The target was a DUF4258 domain-containing protein from Methylotuvimicrobium.

Target sequence: MIEITANEARRLVRRGIVDSFRINNDSNRIRVFIVIGSEAGHVLNTSYPTIESAQRAIDELNWTGAVVID

Starting minibinder sequence: SLEDEENDKKVRFLIILVMEIIPDYLEEGPSEDEREELIEDIKNLIKRVKKFIKENKLSKKQRKVAKKLVKILKRILKKVKSGQ

Predicted starting complex, target first:
Amino acid sequence: MIEITANEARRLVRRGIVDSFRINNDSNRIRVFIVIGSEAGHVLNTSYPTIESAQRAIDELNWTGAVVID
Amino acid sequence: SLEDEENDKKVRFLIILVMEIIPDYLEEGPSEDEREELIEDIKNLIKRVKKFIKENKLSKKQRKVAKKLVKILKRILKKVKSGQ
């Protein structure tokens, strides 16, 4: 996966090409992925302490679409 | 291979990141603040693409595309800095 910055994620959201975000909790490592078409998402630069903090980071990107929590 | 397939996905995502910079540059004369932010974003992306090339076992095709992305980014950076 390519790691992307918050500014890059914000740009992608602004372009209207993002299909969804994913919040993945893998062994208490909470990561956020951005999903564009069939391309698997990429991780924002930080690991989040809670699912709620990951959701807030997505909200700060002005994302109002689908968020998948797995 | 899984490594080659994973690198293909990474290269395609890098293409998306580069392609989405172009509209910001082409918007009717960005403000000085927007221009400085774009310059920093491009500089950071160049560094990350170069690191990606250095740290991964890329095929000849993947390497050629990634190096082309660096050239495109450097060209855009030069134009943004000149106010073109």

All structures, and every gain, loss or neutral effect described here, were computed rather than measured.

The binder mutant E20Q/R75I/I76V left the modelled interface about as good as that of the starting design, which remained the running best. In helix 1, Q20 still lay against target R11, L12, R15 and I17, but lost the salt bridge and backbone hydrogen bond that E20 made to R15. A new salt bridge from binder E27 to that arginine may have compensated. Both helix 3 positions lacked steady target contacts.

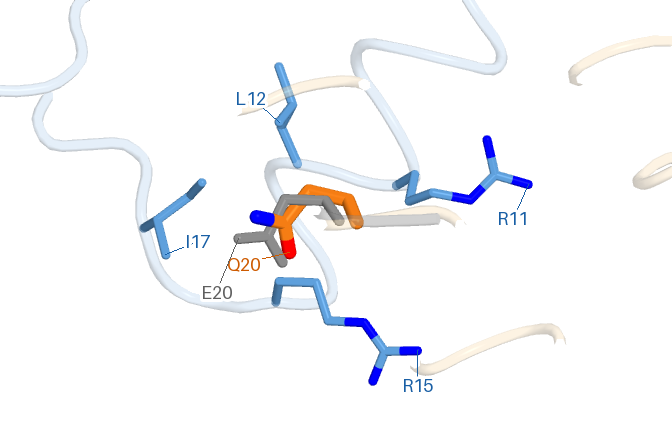
E20Q is shown with the old side chain in gray, the new one in orange, and target R11, L12, R15 and I17 in blue. Only one of the repeated predictions is pictured each time, with dashes for its possible hydrogen bonds; the text counts only contacts that most of the models share.

E37S was neither favored nor disfavored by the calculation and was not kept. In helix 2, the glutamate only grazed target N7, and the serine grazed N7 and R11, so little contact was at stake.

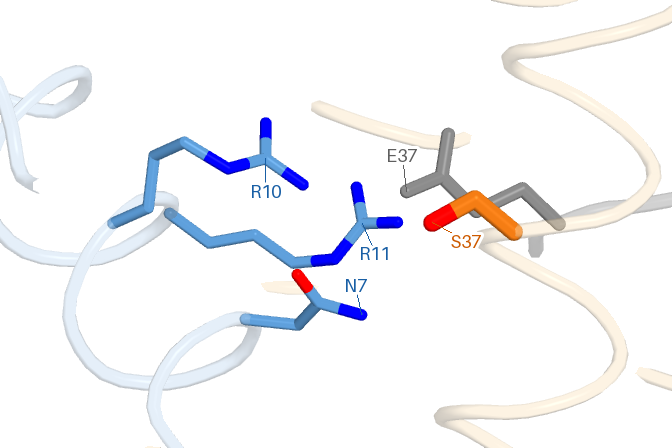
E37S is shown with target N7, R10 and R11.

E37R also made no appreciable difference, and the running best stood. The arginine found no steady partner on the target. Tolerance of both charge removal and charge reversal suggested that binder position 37 contributed little in this design.

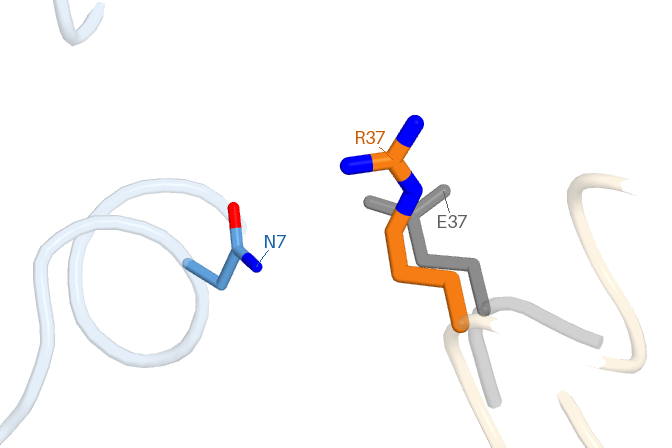
E37R is shown with target N7.

R48F was expected to be a much weaker binder and was discarded. Binder R48, in helix 2, had donated a hydrogen bond to the backbone of target E3 and formed a salt bridge with target E8. Phenylalanine can do neither, which probably explained why the mutant could not be placed reliably on the target.

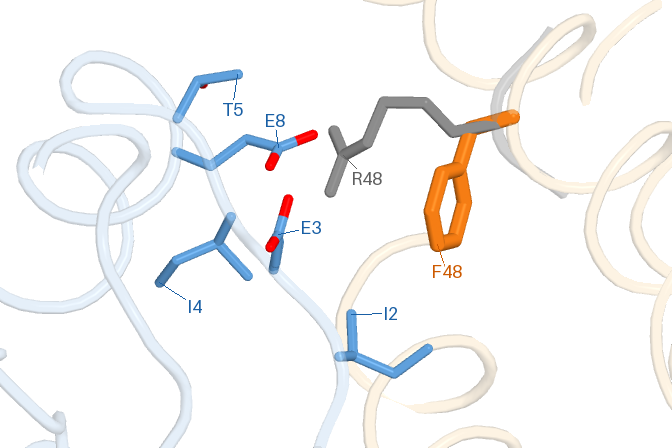
R48F is laid onto the earlier design's pose, beside target I2, E3, I4, T5 and E8.

With R12H/F13Y/E20K, the modelled interface deteriorated sharply, leaving no dependable binding mode. Binder R12 had made no steady contact, but F13 had rested against target I4, I36 and H42. Tyrosine would bring a hydroxyl to that largely nonpolar patch, while K20 would face target R11 and R15 with a like charge. Either could have been harmful, and the mutant did not separate them.

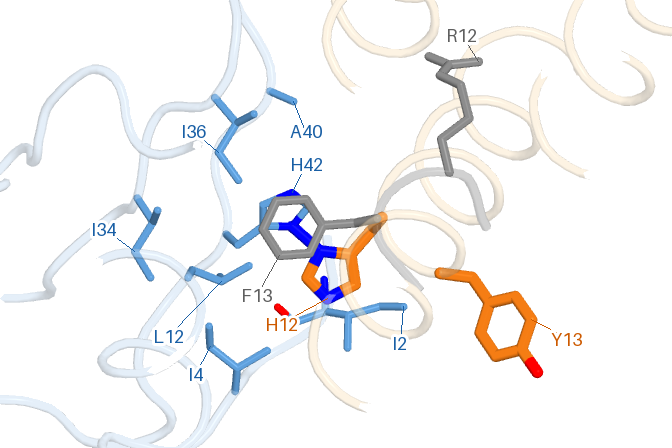
F13Y and R12H are shown with target residues including I4, L12, I36 and H42.

F13R/L14F/F52Y was strongly disfavored by the calculation, and its position on the target was uncertain. Arginine put a charge where binder F13 had met hydrophobic side chains. Binder L14 and F52, both in contact with target I2, became bulkier and more polar, respectively. Disrupted hydrophobic packing was a plausible cause, although no single substitution could be blamed.

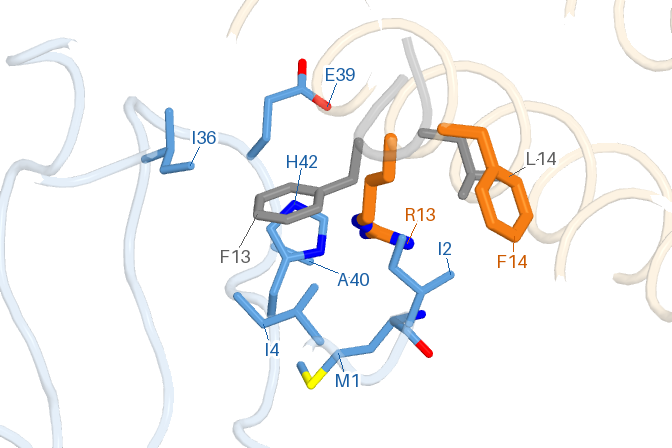
F13R and L14F are shown with target residues including I2, I4, I36 and H42.

L17N gave a far weaker predicted binder with no reliable bound arrangement. Binder L17, in helix 1, had nestled against target I4, E8 and L12. The polar asparagine presumably covered this surface poorly, and burying an amide without hydrogen-bond partners is costly.

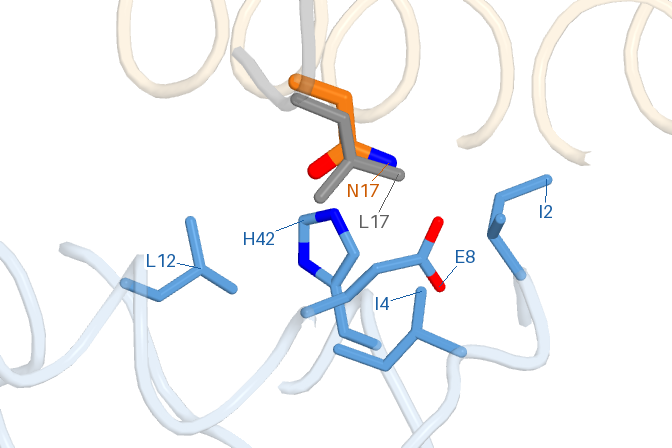
L17N is shown with target I2, I4, E8, L12 and H42.

K10F caused the modelled interface to deteriorate severely. Binder K10 had lain along M1 and I2 at the target's amino terminus. Although both are hydrophobic, the phenylalanine mutant yielded no trustworthy complex. A rigid, bulky ring may have fitted less well than the flexible lysine, but the contacts did not establish this.

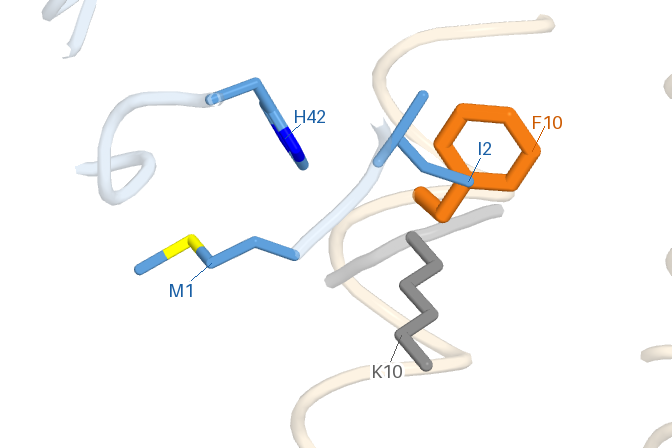
K10F is laid onto the earlier design's pose, beside target M1, I2 and H42.

The calculation disfavored E6I/D41E/L45W relative to the running best, still the starting design. Binder D41 had formed a salt bridge with target R11, whereas the longer E41 sat near the like charge of target E8. W45 gained packing and a hydrogen bond with that same glutamate, and position 6 lost a marginal contact with target M1. Elsewhere, binder I21, D24 and Y25 gained packing while E20 and P23 lost some. Trading an attraction for a repulsion may have outweighed the new contacts.

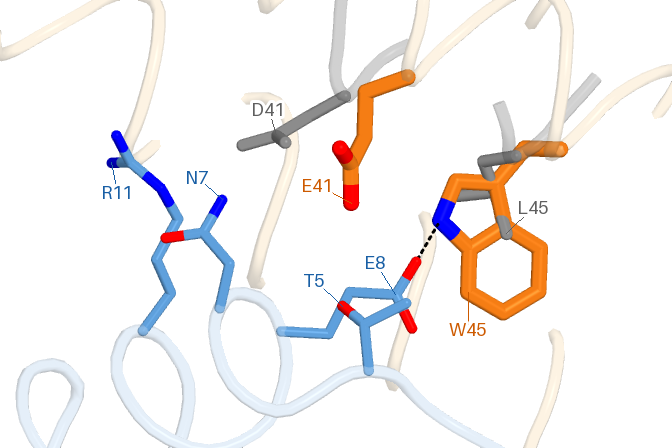
D41E and L45W are shown with target T5, N7, E8 and R11.

E6K/K10R/E20D was expected to be a weaker binder and was set aside. D20 formed salt bridges with target R11 and R15, but the shorter side chain lost packing against R11 and I17. Binder R10 retained target I2 but not M1, K6 made no steady contact, and binder F13 lost target H42. The added salt bridges, including one from binder E27 to target R15, apparently did not make up for the reduced packing.

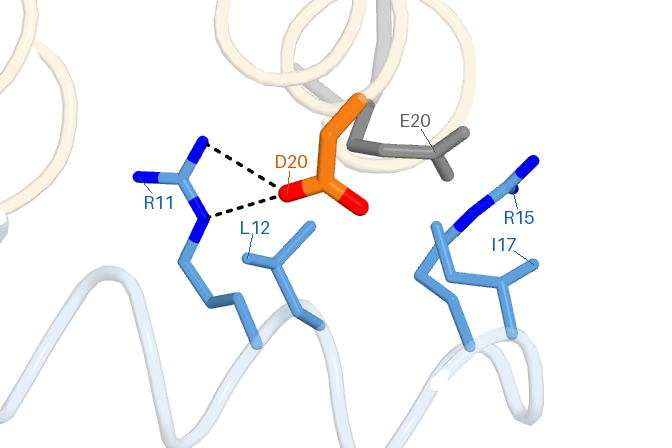
E20D is shown with target R11, L12, R15 and I17.

K9P/E27A/L45Y was heavily disfavored, and no credible complex emerged. Binder K9 and E27 had lacked steady target contacts, and L45 had only brushed target E8, so lost contacts did not explain the result. Proline, which lacks a backbone amide hydrogen, might have distorted helix 1, or tyrosine might have crowded the interface.

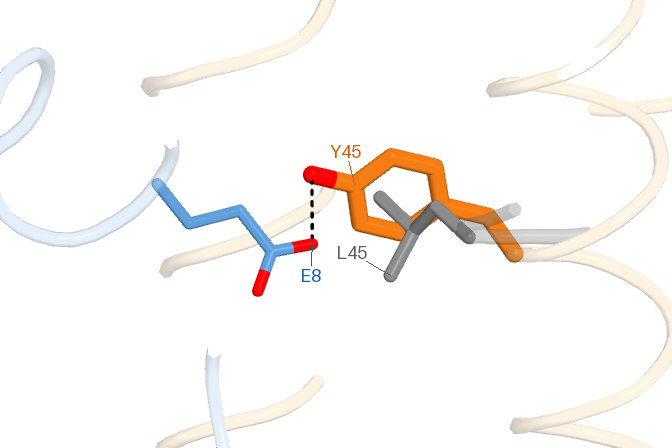
L45Y is shown with target E8.

With R48K, the modelled interface improved, and this mutant became the running best. Lysine preserved the hydrogen bond to the backbone of target E3 and the salt bridge with target E8. Together with R48F, this suggested a need for a positively charged donor here. Binder D41 gained a hydrogen bond to target N7, while binder F13 and L17 lost contact with target I36 and I4, respectively. The smaller charged group may have let the helices settle differently, though the contacts did not clearly explain the advantage.

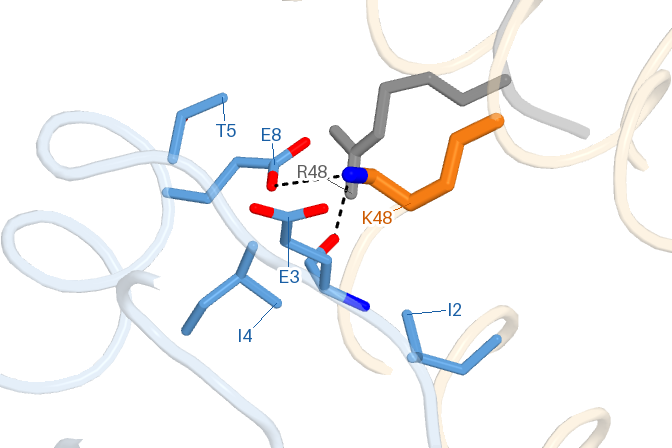
R48K is shown with target I2, E3, I4, T5 and E8.

K9A/K48R/F52Y was predicted to bind much more weakly than the new running best. The restored arginine kept the salt bridge with target E8 but made no hydrogen bond to target E3, and A9 lost most of the contact that K9 now made with target E39. Y52 pressed more closely on target I2, while binder F13 shifted from target I2 and L12 toward I34 and I36. Undoing R48K probably contributed, but its share could not be isolated.

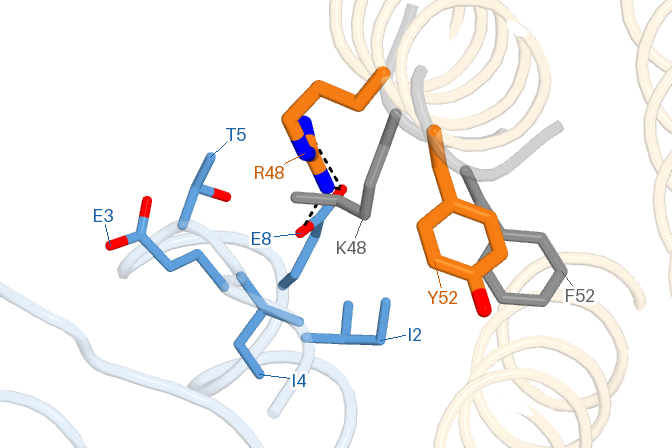
K48R and F52Y are shown with target I2, E3, I4, T5 and E8.

For E6S/K10G/E20L, the modelled interface deteriorated. L20 stayed against target R11, L12 and R15 but lost I17 and both polar interactions with R15. G10 kept only a faint contact with target I2, and S6 had no steady partner. Either the loss at position 10 or that at position 20 could have been responsible.

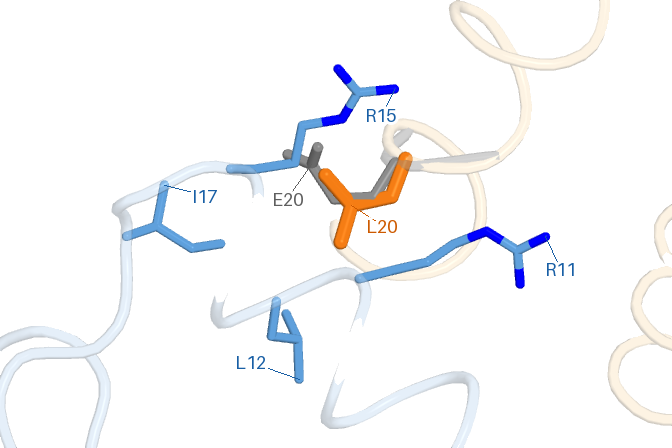
E20L is shown with target R11, L12, R15 and I17.

F13S/E37H/K48E was expected to be a far weaker binder and could not be positioned with confidence. Serine removed the ring that binder F13 had laid across target I2, I4, L12 and H42. E48 would face target E8 with a like charge in place of a salt bridge, and H37 replaced a glutamate that now hydrogen-bonded to target N7. The changes at positions 13 and 48 were the likelier causes, but their effects were not separated.

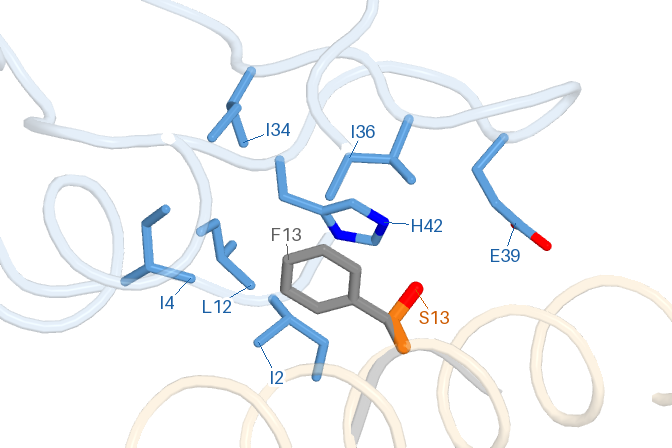
F13S is laid onto the earlier design's pose, beside target residues including I2, I4, L12 and H42.

K10G alone was disfavored by the calculation and was not retained. Without a side chain, the position gave up its packing against target M1 and I2 and merely skimmed I2 and H42, while other helix 1 contacts rearranged. Glycine may also have loosened the helix. This substitution could therefore have accounted for the decline of E6S/K10G/E20L, leaving the effect of E20L unresolved.

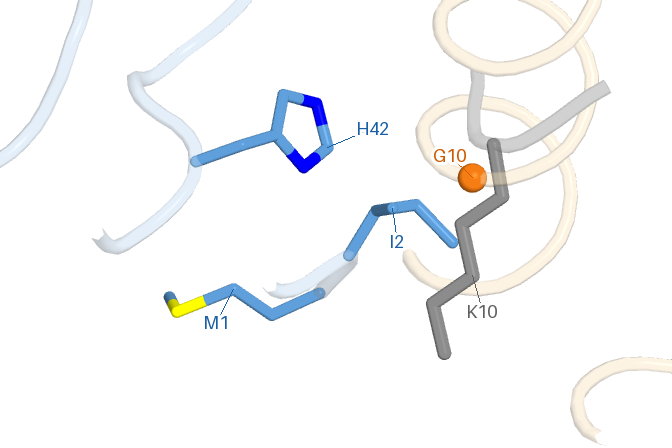
K10G is shown with target M1, I2 and H42.

K9R/K10D/V80L was favored by the calculation and became the running best. D10 kept the lysine's packing against target M1 and I2 and added a hydrogen bond to the M1 backbone, for which a carboxylate is a suitable acceptor. R9 exchanged packing against target E39 for glancing contacts with A40 and H42, and L80, like the valine, had no steady partner on the target. Binder F52 made firmer contact with target I2. The new hydrogen bond was a plausible source of the gain, but none of the substitutions was tested alone.

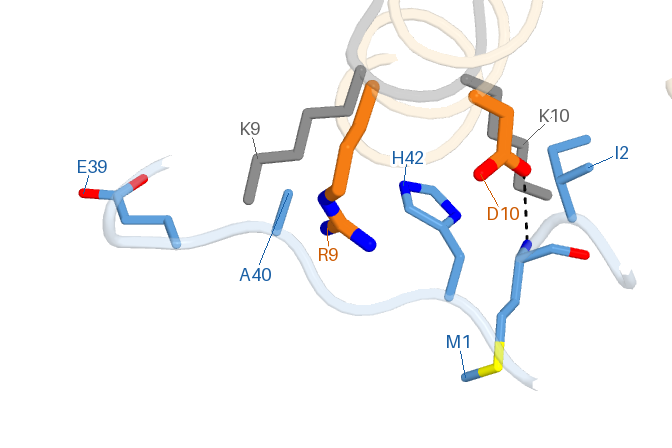
K10D and K9R are shown with target M1, I2, E39, A40 and H42.

The best design overall carried K9R/K10D/R48K/V80L. Its interface was predicted with confidence, and the calculation strongly favored it over the starting design.

Final minibinder sequence: SLEDEENDRDVRFLIILVMEIIPDYLEEGPSEDEREELIEDIKNLIKKVKKFIKENKLSKKQRKVAKKLVKILKRILKKLKSGQ

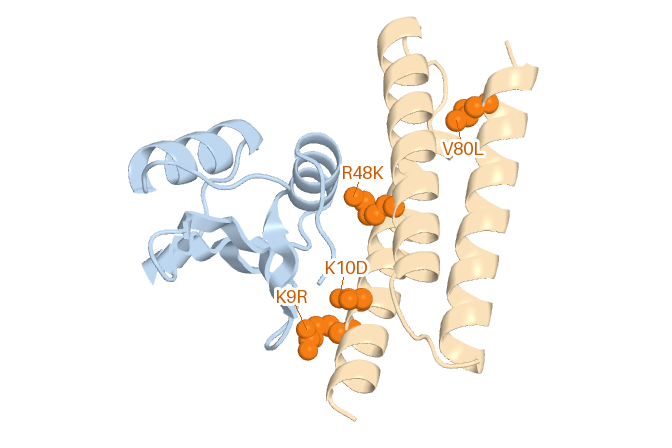
The final complex is shown with the target in pale blue, the binder in pale orange, and side chains that differ from the start as orange spheres.

Overall, the predictions favored a nonpolar binder face, formed by F13, L14, I16, L17 and F52, over target I2, I4, L12, I36 and H42. Beside it, the acidic binder residues E20, D24 and D41 met target R11, R14 and R15, although a mutant with glutamine at position 20, which preserved the packing, was tolerated. Binder position 48 did best with lysine, reaching both target E8 and the backbone of E3. At binder position 10, aspartate was part of the best combination, while glycine and phenylalanine were each disfavored. Position 37 accepted serine or arginine in the starting design. The calculation argued most directly against a polar residue at binder position 17 and an uncharged ring at 48. Combined mutants also cautioned, less conclusively, against polar side chains at binder position 13, tyrosine at 52, bulky rings at 45, proline in helix 1, and like charges facing target E8 or the target's arginines.